Antibody substitutions on a helical face of prefoldin subunit 4

The surface this antibody Fv covers is a helical face of prefoldin subunit 4 from Digenea, where hydrophobic side chains lie among acidic and basic ones. All structures and binding outcomes here come from computation, and none has been measured.

Target sequence: MSEDIEVTHEDQQRINSFATWNLKFKDYTSGYDQKKKELANLNDAEDELVVVQESLHPYLIGETFFHLSNDEVGEELSAAKEKVKLRMVDLEERISDCKVHMNNLKKDLYGKFGNHINLEED

Starting design: VH: QVQLVQSGAEVKKPGASVKVSCKASGYTITEHMMNWVRQAPGQGLEWMGWISIRADVADYAQKVQGRVTMTADTSTSTAYMDLRSLRSDDTAVYYCARDSNENGPNGLDVWGQGTTVTVSS VL: DIVMTQTPLSLSVTPGQPASISCKSSQSLLTDGGINKLYWYLQKPGQPPQLLIYEASNRASGVPDRFSGSGSGTDFTLKISRVEAEDVGIYYCMQILGRLRTFGQGTKVEIK

Numbering is sequential along each chain and follows no antibody scheme. Binder residues are marked heavy or light; the others belong to the target.

At the start, heavy W50, V57 and D59 in CDR-H2 rest on the patch formed by target K85, L86 and V89, and light R99 also leans on L86. Salt bridges join heavy R54 to E92, heavy D56 to K85, light K37 to D97 and light R101 to E93. Light I35 lies against W21, D97 and H101, while light E55 sits near the similarly charged D97. This is the first working design, and each variant is built on, and compared with, the working design of the moment.

Q: Is M to P at heavy position 33 predicted to improve on the working design?

A: No, it is a large predicted step backward. Heavy M33, in CDR-H1, only grazes target V89 and E93, yet with proline the binder cannot be placed reliably. Proline restricts the backbone and lacks an amide hydrogen, so the damage may lie in the shape of the loop. Methionine stays.

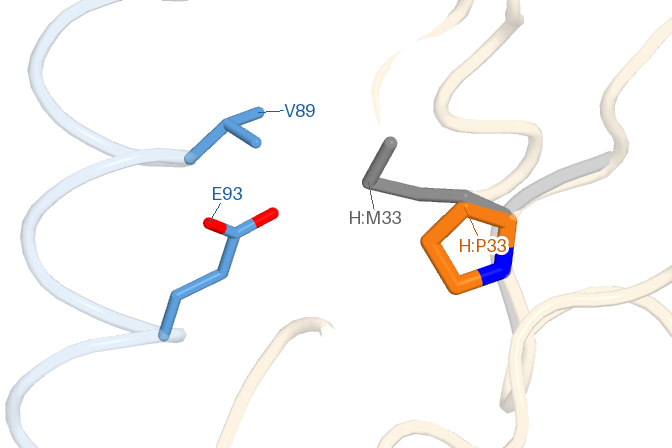
M to P at heavy position 33, overlaid on the earlier pose, with the old side chain gray, the new one orange and target V89 and E93 blue. Here and below, any dashes link polar atoms that lie close in one sampled model; the discussion ignores those that don't recur across predictions.

Q: How does G to D at light position 33 compare with the working design?

A: It probably outperforms it. The glycine, in CDR-L1, hardly reaches target W21 and K24. Aspartate lies against W21, K24 and Y28, forms salt bridges with K24 and R94, and hydrogen bonds to Y28. The likely benefit is that a short, polar side chain now engages a basic patch that glycine leaves unused.

Elsewhere, hydrogen bonds appear from heavy S52 to target E92 and from light E55 to H101, while heavy W50 and V57 lose their packing on L86. This variant becomes the working design.

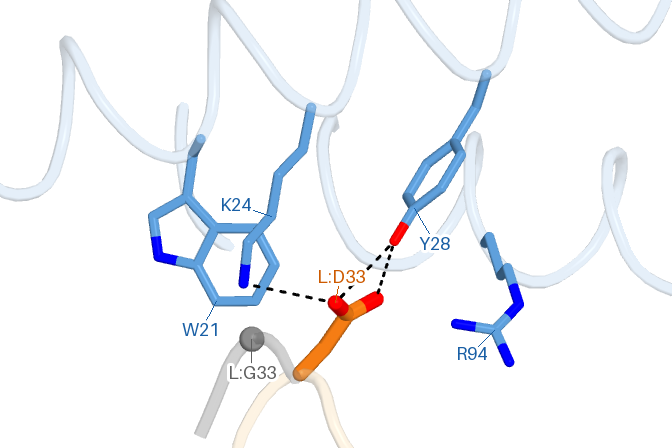
G to D at light position 33, with target W21, K24, Y28 and R94.

Q: Do N to Y at heavy position 106 and R to E at light position 101 together make the antibody bind better?

A: No, predicted binding is far worse. Heavy N106, in CDR-H3, has only marginal contact with target D97, while light R101, in CDR-L3, pairs with E93. The variant has no dependable bound structure. Glutamate would face E93 with a like charge and tyrosine might crowd the interface, but their effects cannot be separated. Neither is kept.

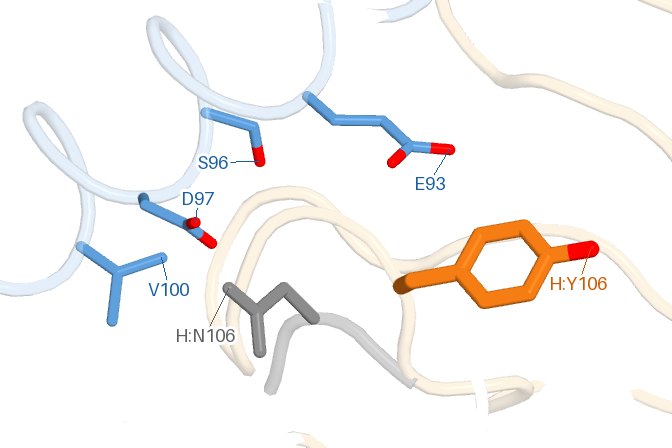
N to Y at heavy position 106, overlaid on the earlier pose, with target E93, S96, D97 and V100.

Q: Is binding diminished by S to F at heavy position 52?

A: Yes, it is predicted to be greatly diminished. This CDR-H2 serine hydrogen bonds to target E92, and with phenylalanine no convincing complex emerges. The ring cannot supply that bond and is plausibly too large for the space. Serine is retained.

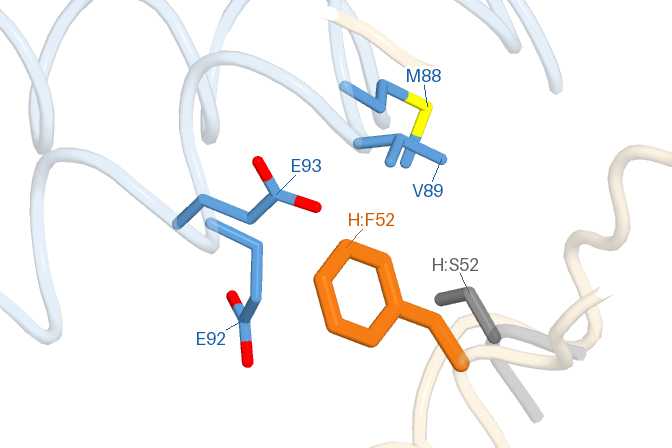
S to F at heavy position 52, with target M88, V89, E92 and E93.

Q: Tighter or looser binding after N to G at heavy position 101?

A: Tighter, by prediction. The asparagine, in CDR-H3, only brushes target S96 and V100, whereas glycine makes a backbone hydrogen bond to S96. Replacing asparagine may let the main chain settle better against the helix. The glycine is carried forward.

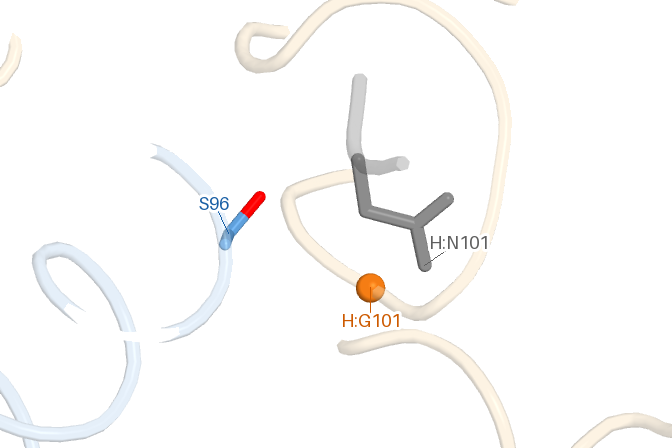
N to G at heavy position 101, with target S96.

Q: Would R to Y at heavy position 54, together with D to Y at light position 33, be an improvement?

A: No, the prediction is a step backward. Heavy position 54 trades its salt bridge with target E92 for packing on Y32 and a hydrogen bond to K36. Light Y33 lies against W21, K24, R94 and D97 and hydrogen bonds to D97, but gives up the salt bridges to K24 and R94 and the bond to Y28. The new contacts apparently do not repay the lost ones, though neither substitution can be blamed alone. Both are dropped.

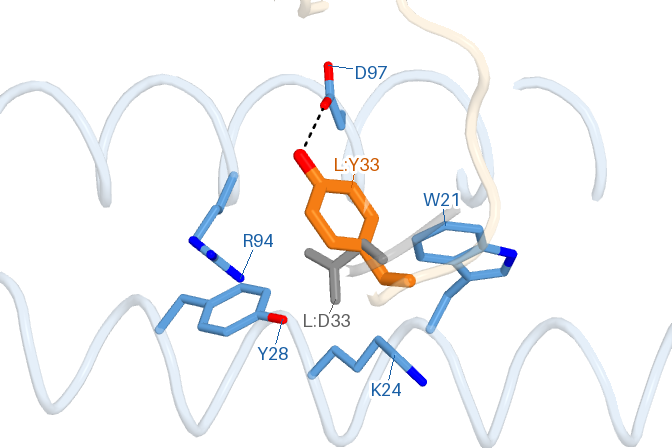
D to Y at light position 33, with target W21, K24, Y28, R94 and D97.

Q: How does a variant with A to V at heavy position 55 and T to S at light position 31 fare?

A: It is expected to outperform the working design. Heavy A55, in CDR-H2, scarcely meets target M88, while valine nestles against K85, M88 and V89. Its branched hydrocarbon suits these nonpolar side chains and the lysine's long stem. Light position 31, in CDR-L1, makes no lasting target contact before or after. The visible change is thus at the valine, but the gain belongs to the pair, and both enter the working design.

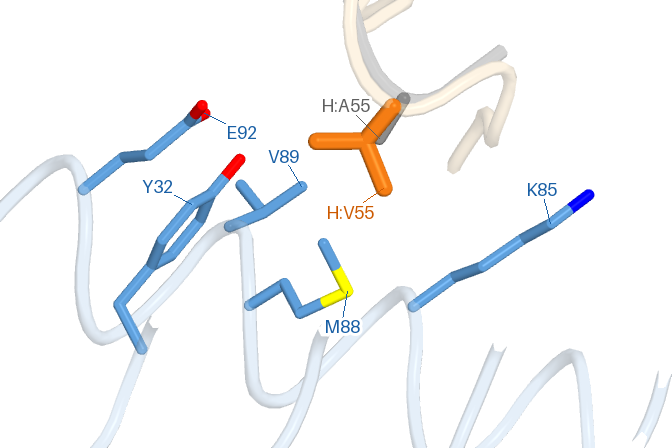
A to V at heavy position 55, with the old binder overlaid on the new pose beside target Y32, K85, M88, V89 and E92.

Q: Does binding go up with V to I at heavy position 55 and D to N at light position 33?

A: No, predicted binding stays about the same. Isoleucine keeps the valine's contacts and also reaches target E92. Asparagine still lies against W21 and K24 and hydrogen bonds to K24 and Y28, but loses the salt bridges and the packing on Y28. Both changes may be nearly neutral, or one may offset the other. The working design keeps heavy V55 and light D33.

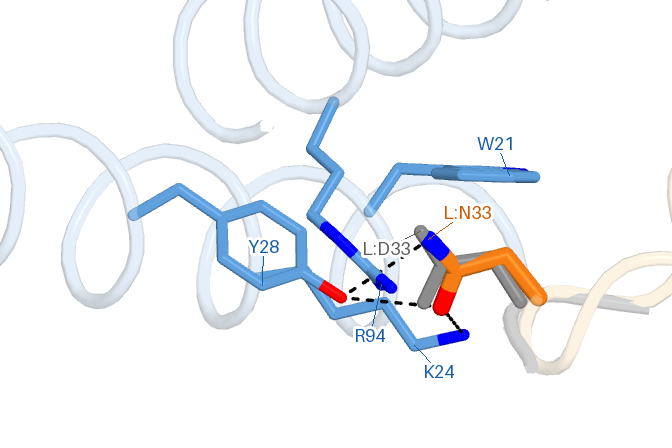
D to N at light position 33, with target W21, K24, Y28 and R94.

Q: Is binding diminished in the variant with N to D at heavy position 103?

A: No, it is computed to be about level. This CDR-H3 asparagine skims target S96 and K99, and aspartate holds no steady contact at all. A nearby lysine evidently does not guarantee a salt bridge. The substitution is not adopted.

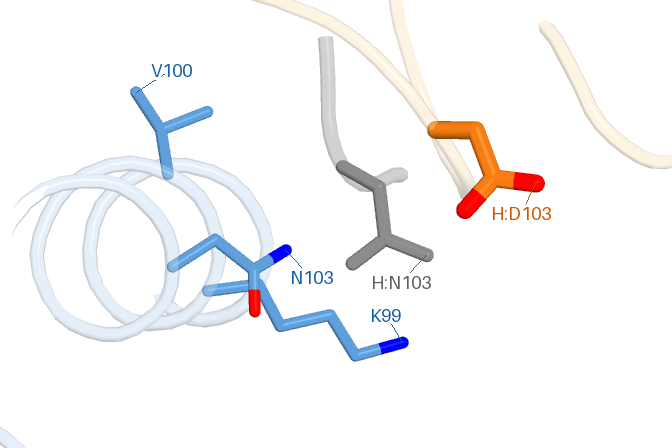
N to D at heavy position 103, with the target's K99, V100 and N103.

Q: Tighter or looser after S to D at heavy position 52?

A: Much looser, as modelled. In the current working design the serine only lightly touches target V89 and E92, yet aspartate leaves no trustworthy binding pose. Repulsion from E92 may contribute. Since phenylalanine also does badly, a shared explanation is that this spot has room only for a small residue. Serine stays.

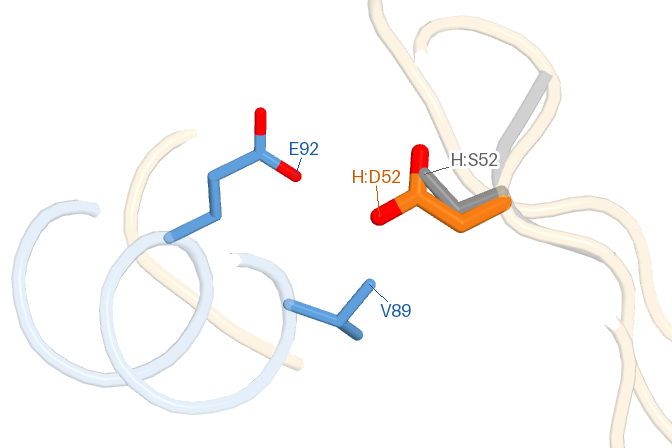
S to D at heavy position 52, overlaid on the earlier pose, with target V89 and E92.

Q: Is the combination of R to H at heavy position 54 and G to L at heavy position 101 predicted to be an improvement?

A: No, it comes out roughly equal. Histidine replaces the salt bridge to target E92 with hydrogen bonds to Y32 and E92. The glycine by now only grazes S96, whereas leucine makes a backbone hydrogen bond to it and rests against E92, E93 and S96. A larger residue therefore seems to fit here, at least alongside the histidine, though gains and losses may cancel. Neither is kept.

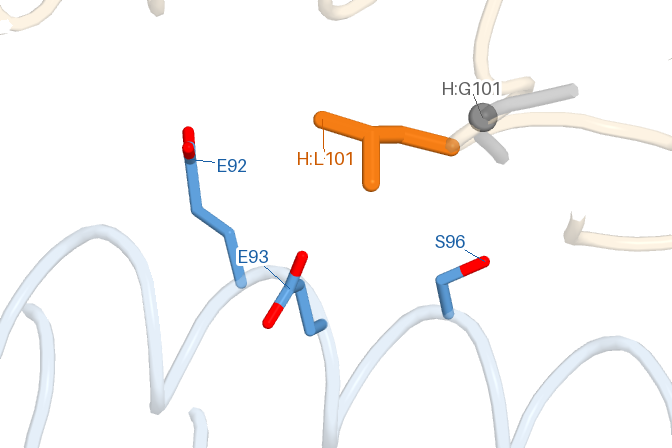
G to L at heavy position 101, with target E92, E93 and S96.

Q: How does R to K at heavy position 54 measure up to the working design?

A: It probably matches it. Lysine preserves the salt bridge with target E92 and also packs against that residue, which suggests that either positive side chain serves. Arginine remains.

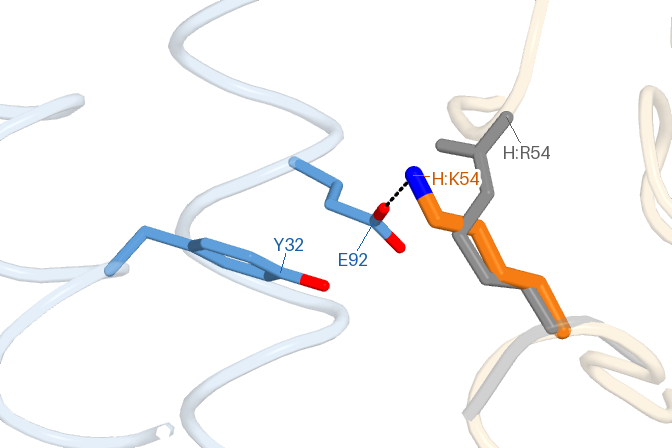
R to K at heavy position 54, with target Y32 and E92.

Q: Does N to S at heavy position 103 make the antibody bind better?

A: No, expected binding is about the same. Serine gives up the asparagine's faint contact with target S96 and K99 and finds no stable partner. As with aspartate, the position seems to contribute little. The working design is unchanged.

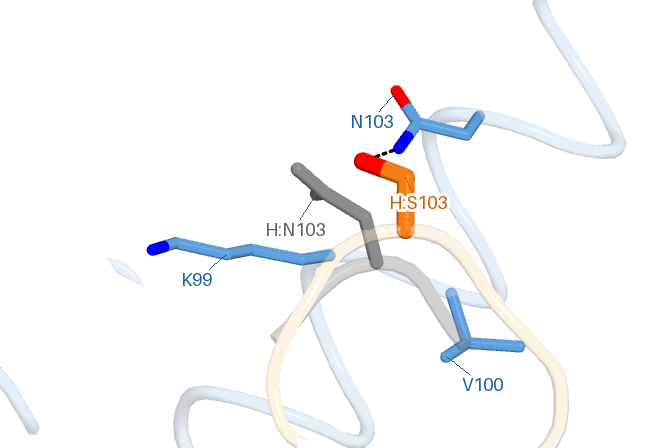
N to S at heavy position 103, with the target's K99, V100 and N103.

Q: Is binding diminished by D to G at light position 33?

A: Yes, predicted binding is diminished. Returning to glycine removes the salt bridges to target K24 and R94 and the hydrogen bond to Y28, leaving only a glancing touch on W21 and K24. The side chain appears to matter even after the intervening substitutions, and aspartate is kept.

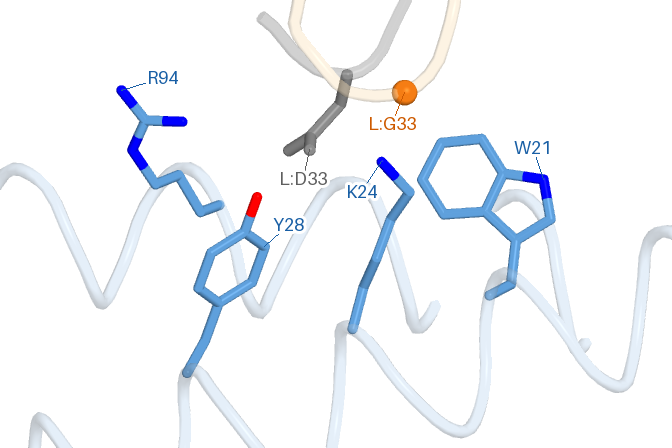
D to G at light position 33, with target W21, K24, Y28 and R94.

The best design overall carries A to V at heavy position 55, N to G at heavy position 101, T to S at light position 31 and G to D at light position 33. It is predicted to bind far better than the start, and its interface is modelled with confidence.

Final design: VH: QVQLVQSGAEVKKPGASVKVSCKASGYTITEHMMNWVRQAPGQGLEWMGWISIRVDVADYAQKVQGRVTMTADTSTSTAYMDLRSLRSDDTAVYYCARDSGENGPNGLDVWGQGTTVTVSS VL: DIVMTQTPLSLSVTPGQPASISCKSSQSLLSDDGINKLYWYLQKPGQPPQLLIYEASNRASGVPDRFSGSGSGTDFTLKISRVEAEDVGIYYCMQILGRLRTFGQGTKVEIK

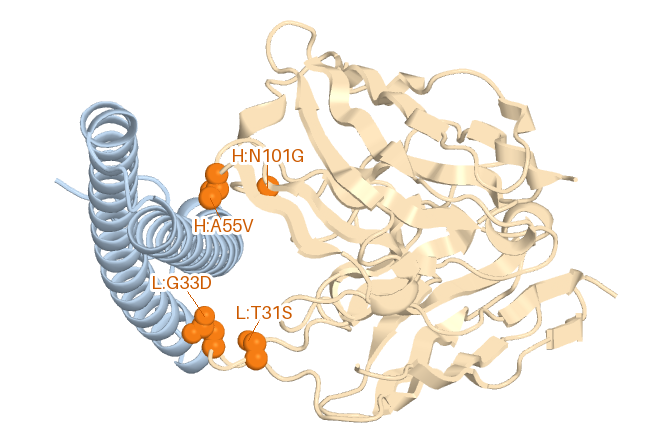
The whole final complex, with the target pale blue, the binder pale orange and the side chains that differ from the start as orange spheres.

On the light chain, the predictions favor aspartate at position 33, facing target W21, K24, Y28 and R94. Asparagine holds level there in a variant that also has heavy I55. Around it, light D32 pairs with R94, light K37 pairs with D97, light E55 hydrogen bonds to H101, and hydrophobic light I35 covers W21, D97 and H101.

On the heavy chain, they favor nonpolar side chains over target K85, L86, M88 and V89, supplied by heavy M33, W50, V55 and V57. Complementary charges flank this patch: heavy D56 for K85, and arginine or lysine at heavy 54 for E92. Glycine is preferred to asparagine at heavy 101, while heavy 103 is indifferent to the substitutions tried.

The predictions argue against proline at heavy 33, a bulky or acidic residue at heavy 52 and glycine at light 33. They also disfavor tyrosines at heavy 54 and light 33 together, and tyrosine at heavy 106 combined with glutamate at light 101.